Substitutions in a nanobody against a FecR domain protein

The target, a FecR domain-containing protein from Verrucomicrobiales: MKTATSTTLLSLLLLVGAHGDPLKSAKITQAVNEVQLFPEGSSARAAAIGDTISGATSVQTGRRSRSELTFTDNTVTRLGQNSVFSFRSGGRDMELTQGSILLQVPKSNGGATIRTATVTAAITGTTVMFEYSAGKWIKLITLEGTQKLFINGRKDPVLVPAGQMIVMHPNGQMVPNPVTIDIARLMATSALGGNGQFGPLSPKAEALIQETIDQQKQEKENGNLIPTFSVITGPGGRTGRGSILARTFPESHDSGGTQGP

The starting binder, a nanobody of 118 residues: QVQLQESGGGLVQAGGSLRLSCAASGTILRIIQMGWYRQAPGKEREFVATIFDDGVTSYADSVKGRFTISRDNAKNTVYLQMNSLKPEDTAVYYCAVLAIVRGVTRYWGQGTQVTVSS

The site combines target strands, which carry R92, D93, T113, T120 and F150, with loops around P22, G110 and K155. The binder meets it with all three CDRs and part of its framework. Residues are numbered sequentially along each chain, not by an antibody scheme. Every structure and binding outcome here comes from computer prediction, and none from a laboratory measurement.

Q: In the binder's CDR3, R106 rests against target D93 and forms a salt bridge with it. Is predicted binding enhanced by R106->N?

A: No, it is greatly diminished, and the model cannot place the binder reliably. Asparagine is short and neutral, so loss of the charge pair is the likely cause. We keep the starting design.

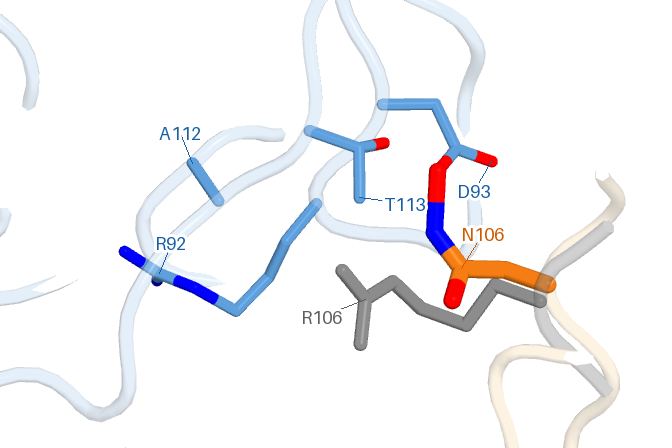
R106->N beside target R92, D93, A112 and T113, with the old side chain gray, the new one orange and target residues blue. Dashes in these pictures mark polar contacts in a single prediction; the text goes by what most predictions agree on, which may be fewer bonds.

Q: In CDR2, T57 has no lasting contact, while S58 hydrogen-bonds to the backbone of target K107. With T57->A + S58->Q, would the binder be expected to hold on more firmly?

A: Yes, more firmly, and this becomes the best design so far. A57 stays out of contact, while Q58 keeps the K107 bond and adds one to target T124. Elsewhere, binder R45 gains a hydrogen bond to the target's G20 backbone, binder Y37 leaves target R92, and binder D54 loses its salt bridge to target K148. Glutamine's longer reach may help, but neither substitution is tested alone.

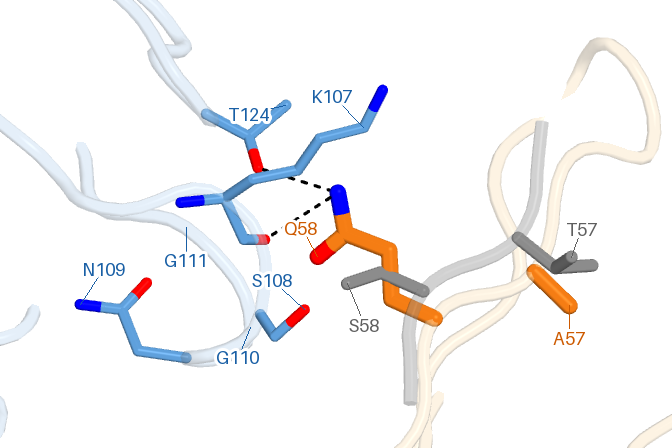
T57->A + S58->Q near target K107, S108, G110 and T124.

Q: V104, in CDR3, lies against target T120 and F150. Does V104->H bring about stronger predicted binding than the best design so far?

A: No, it weakens sharply, and no dependable complex emerges. A compact hydrocarbon side chain suits the phenylalanine ring and the threonine's methyl group, whereas histidine is probably too bulky or too polar.

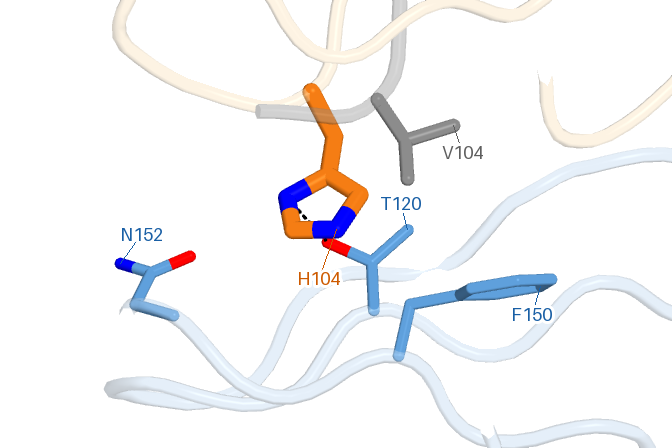
V104->H beside target T120, F150 and N152.

Q: R30, in CDR1, leans on target K155 and pairs with the charge of D156. Would R30->E make modelled binding worse or better?

A: Much worse, with the binder's position left uncertain. The reversal removes a salt bridge and would put one carboxylate beside another, which presumably repels.

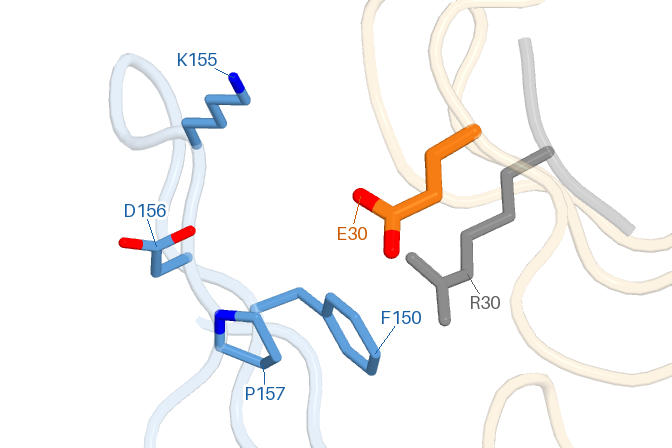
R30->E beside target K155, D156 and P157.

Q: Y59, in CDR2, only grazes target S108, and R106 holds its salt bridge to D93. Can Y59->T + R106->K be regarded as beneficial for predicted engagement?

A: No, it is highly detrimental, and the model settles on no clear arrangement. Lysine keeps the charge but lacks arginine's reach and its flat, forked hydrogen-bonding group. That may matter at D93, though the loss of the tyrosine could also be responsible.

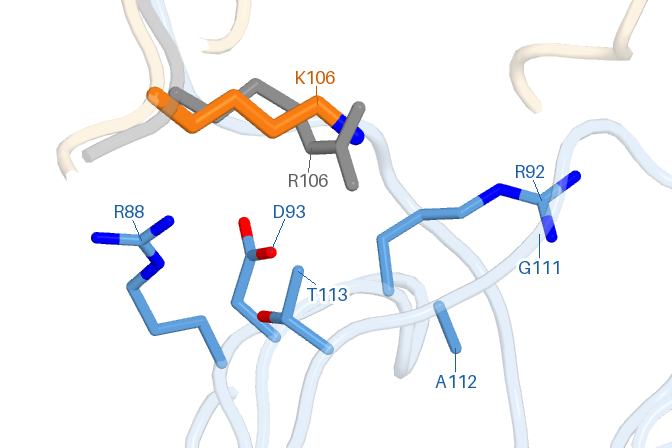
R106->K, overlaid on the earlier design's pose, near target R92, D93 and T113.

Q: L29, in CDR1, sits against target K155, and R106 pairs with D93. Is computed binding enhanced by L29->Y + R106->N?

A: No, it is severely diminished, with no trustworthy placement. R106->N alone does similar damage in the starting design, so we learn little about tyrosine at 29.

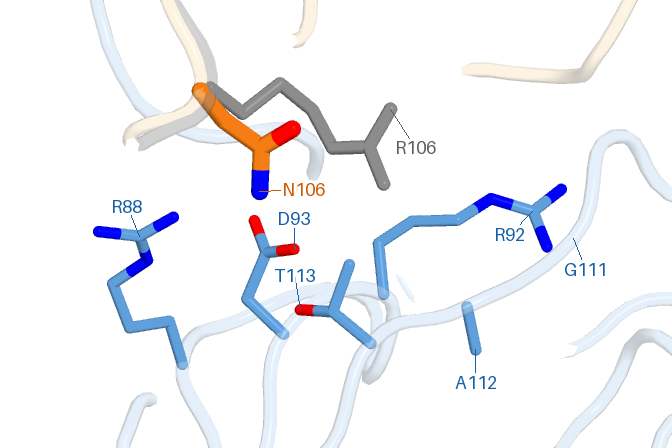
R106->N, superimposed on the earlier design's pose, near target R92, D93 and T113.

Q: Back to R30, which touches both K155 and D156 on the target. With R30->V, would the modelled grip be firmer?

A: No, far looser. V30 still lies against K155, and binder Y37 returns to target R92, but the salt bridge is gone. Valine brings no repelling charge, so the two substitutions at 30 together suggest that the attraction to D156 is itself valuable.

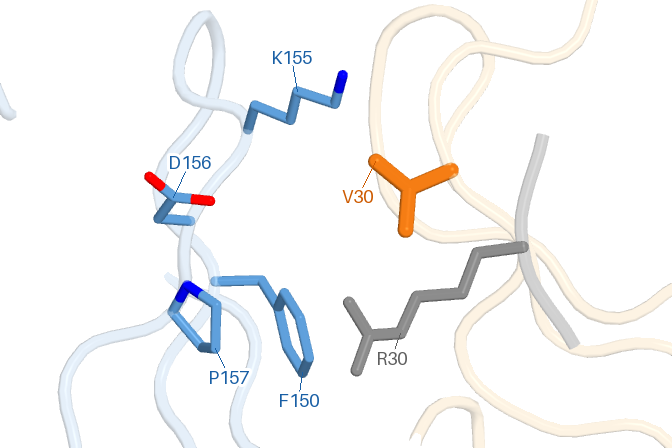
R30->V beside target K155, D156 and P157.

Q: In CDR3, L98 rests on target T113, and R102 just brushes N152 and G153. Does L98->H + R102->T bring about stronger predicted binding?

A: No, it weakens greatly, and the complex is left unresolved. A polar ring may fit poorly where leucine meets T113, but this step cannot separate that from the change at 102.

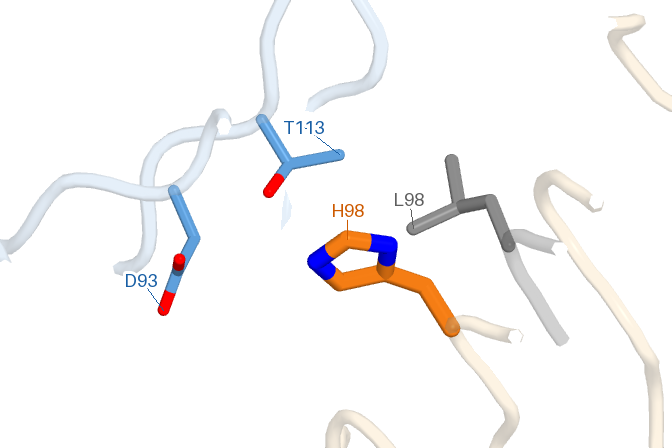
L98->H beside target D93 and T113.

Q: F52, in CDR2, lies against target T124, and R106 bridges to D93. Would F52->V + R106->S make the binder worse or better in the model?

A: Far worse, with no credible docking. Serine cannot supply the charge that D93 seems to want, and valine offers less surface than phenylalanine. Either could contribute.

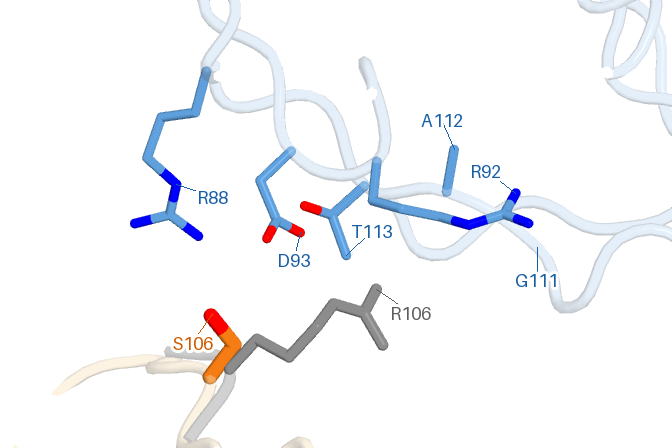
R106->S, laid over the earlier design's pose, near target R92, D93 and T113.

Q: Q33, in CDR1, hydrogen-bonds to the backbone of target G110, while Y59 skims S108. Can Q33->D + Y59->S be regarded as beneficial for computed engagement?

A: No, it is strongly detrimental, and the binder finds no well-defined seat. Aspartate is shorter than glutamine and normally cannot donate a hydrogen bond, so it may lose the link to G110. The share due to S59 is unknown.

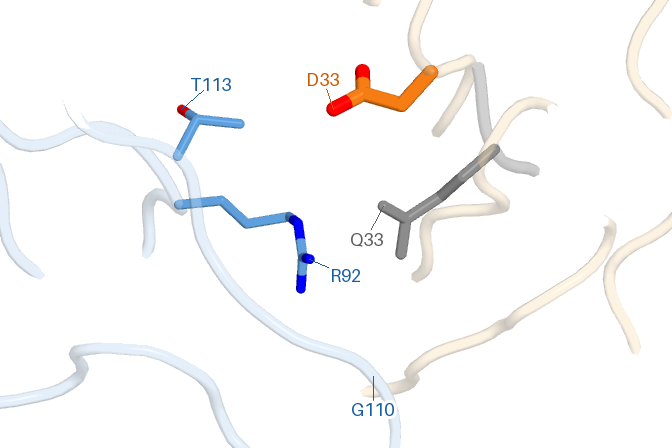
Q33->D near target R92, G110 and T113.

Q: Take Y59, at the edge of target S108, together with R106, the partner of D93. Is predicted binding enhanced by Y59->R + R106->N?

A: No, it is much diminished, again without a reliable structure. An arginine elsewhere does not appear to make up for the one removed from D93. Since Y59 has changed only alongside other interface residues, its own importance stays open.

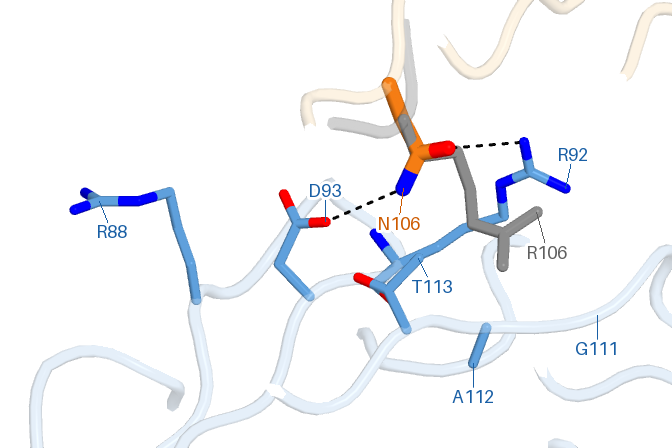
R106->N near target R92, D93 and T113.

Q: T105, in CDR3, makes no consistent contact with the target. With T105->E, would the binder be expected to hold on more firmly?

A: Yes, more firmly. E105 forms salt bridges with target R88 and R115. Glutamate apparently has the length and charge to reach a positive patch that threonine leaves unused. It joins A57 and Q58 in the best design so far.

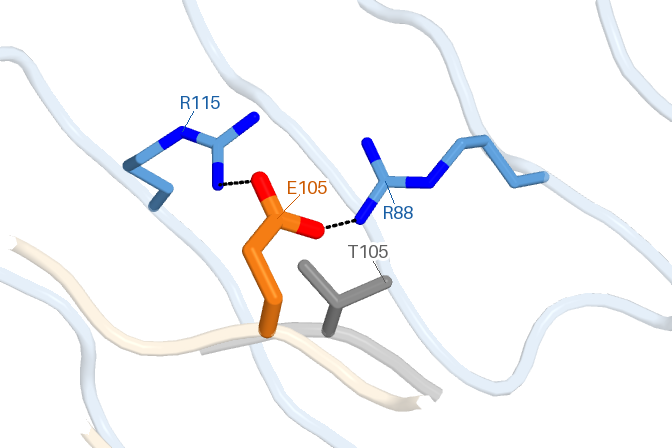
T105->E beside target R88 and R115.

Q: L29 rests on target K155. R30 now hydrogen-bonds to that lysine's backbone, besides touching it and pairing with D156. Does L29->E + R30->Y bring about stronger modelled binding?

A: No, it weakens drastically, and the binder's placement is in doubt. Glutamate might in principle pair with K155, but tyrosine cannot replace the salt bridge to D156. That fits the other results at 30, although E29 may also contribute.

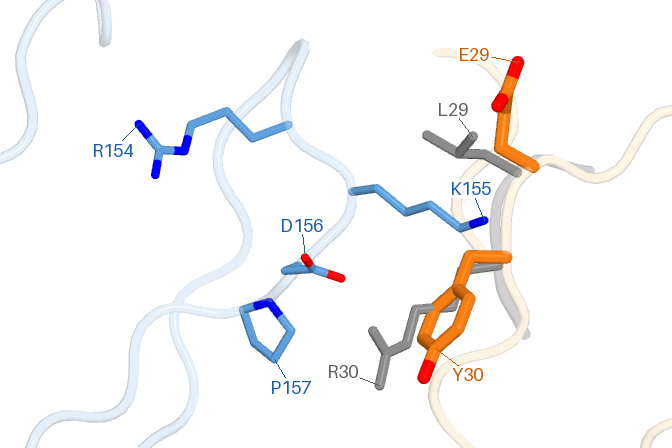
L29->E + R30->Y beside target R154, K155, D156 and P157.

Q: In CDR3, R102 lightly touches target N152 and G153, and G103 grazes N152. Would R102->H + G103->R make predicted binding worse or better?

A: Better, and both substitutions are kept. H102 makes a backbone-to-backbone hydrogen bond with G153, and R103 lies against target R115 despite their like charges. The loop may sit more snugly, with neighboring E105 easing the repulsion. The contacts only partly explain the gain, and neither substitution can be credited alone.

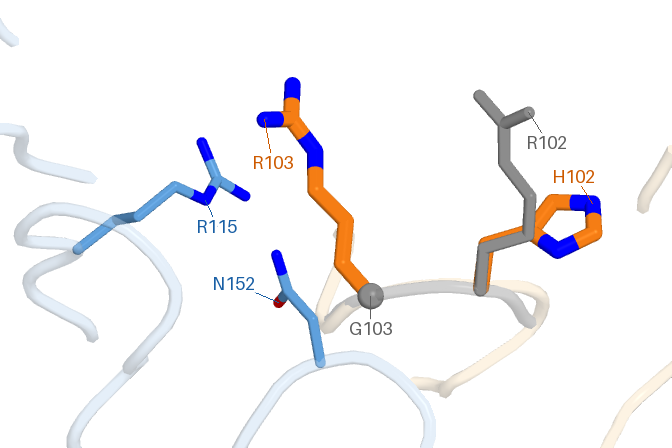
R102->H + G103->R near target R115 and N152.

The best design overall carries T57->A + S58->Q + R102->H + G103->R + T105->E. It is predicted to bind far better than the starting design, and its interface is modelled with confidence.

Its sequence: QVQLQESGGGLVQAGGSLRLSCAASGTILRIIQMGWYRQAPGKEREFVATIFDDGVAQYADSVKGRFTISRDNAKNTVYLQMNSLKPEDTAVYYCAVLAIVHRVERYWGQGTQVTVSS

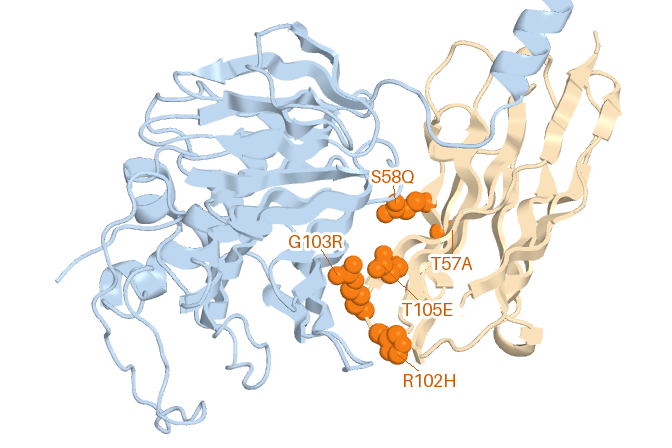
The whole final complex, with the target pale blue, the binder pale orange and the side chains that differ from the start as orange spheres.

What does this target want from a binder? The predictions favor matched charges around a nonpolar contact. That means arginine at binder position 106 for target D93, arginine at 30 for D156, and glutamate at 105 for R115, the salt bridge it retains in the final model. At 104 they favor a compact hydrophobic residue against T120 and F150, where binder I32 and I100 also cover the phenylalanine.

With less certainty, because the evidence comes from paired substitutions, they favor leucine at 98 against target T113, glutamine at 33 for the G110 backbone, glutamine at 58 reaching T124, and histidine at 102 together with arginine at 103. The framework adds contacts, including binder F47 against target S108 to G110, that no step tests.

The predictions argue against removing or reversing the charge at 30, giving up arginine at 106, or putting a larger polar ring at 104. The gains all come from steps at positions that start with little contact, or that keep their existing bond while adding another.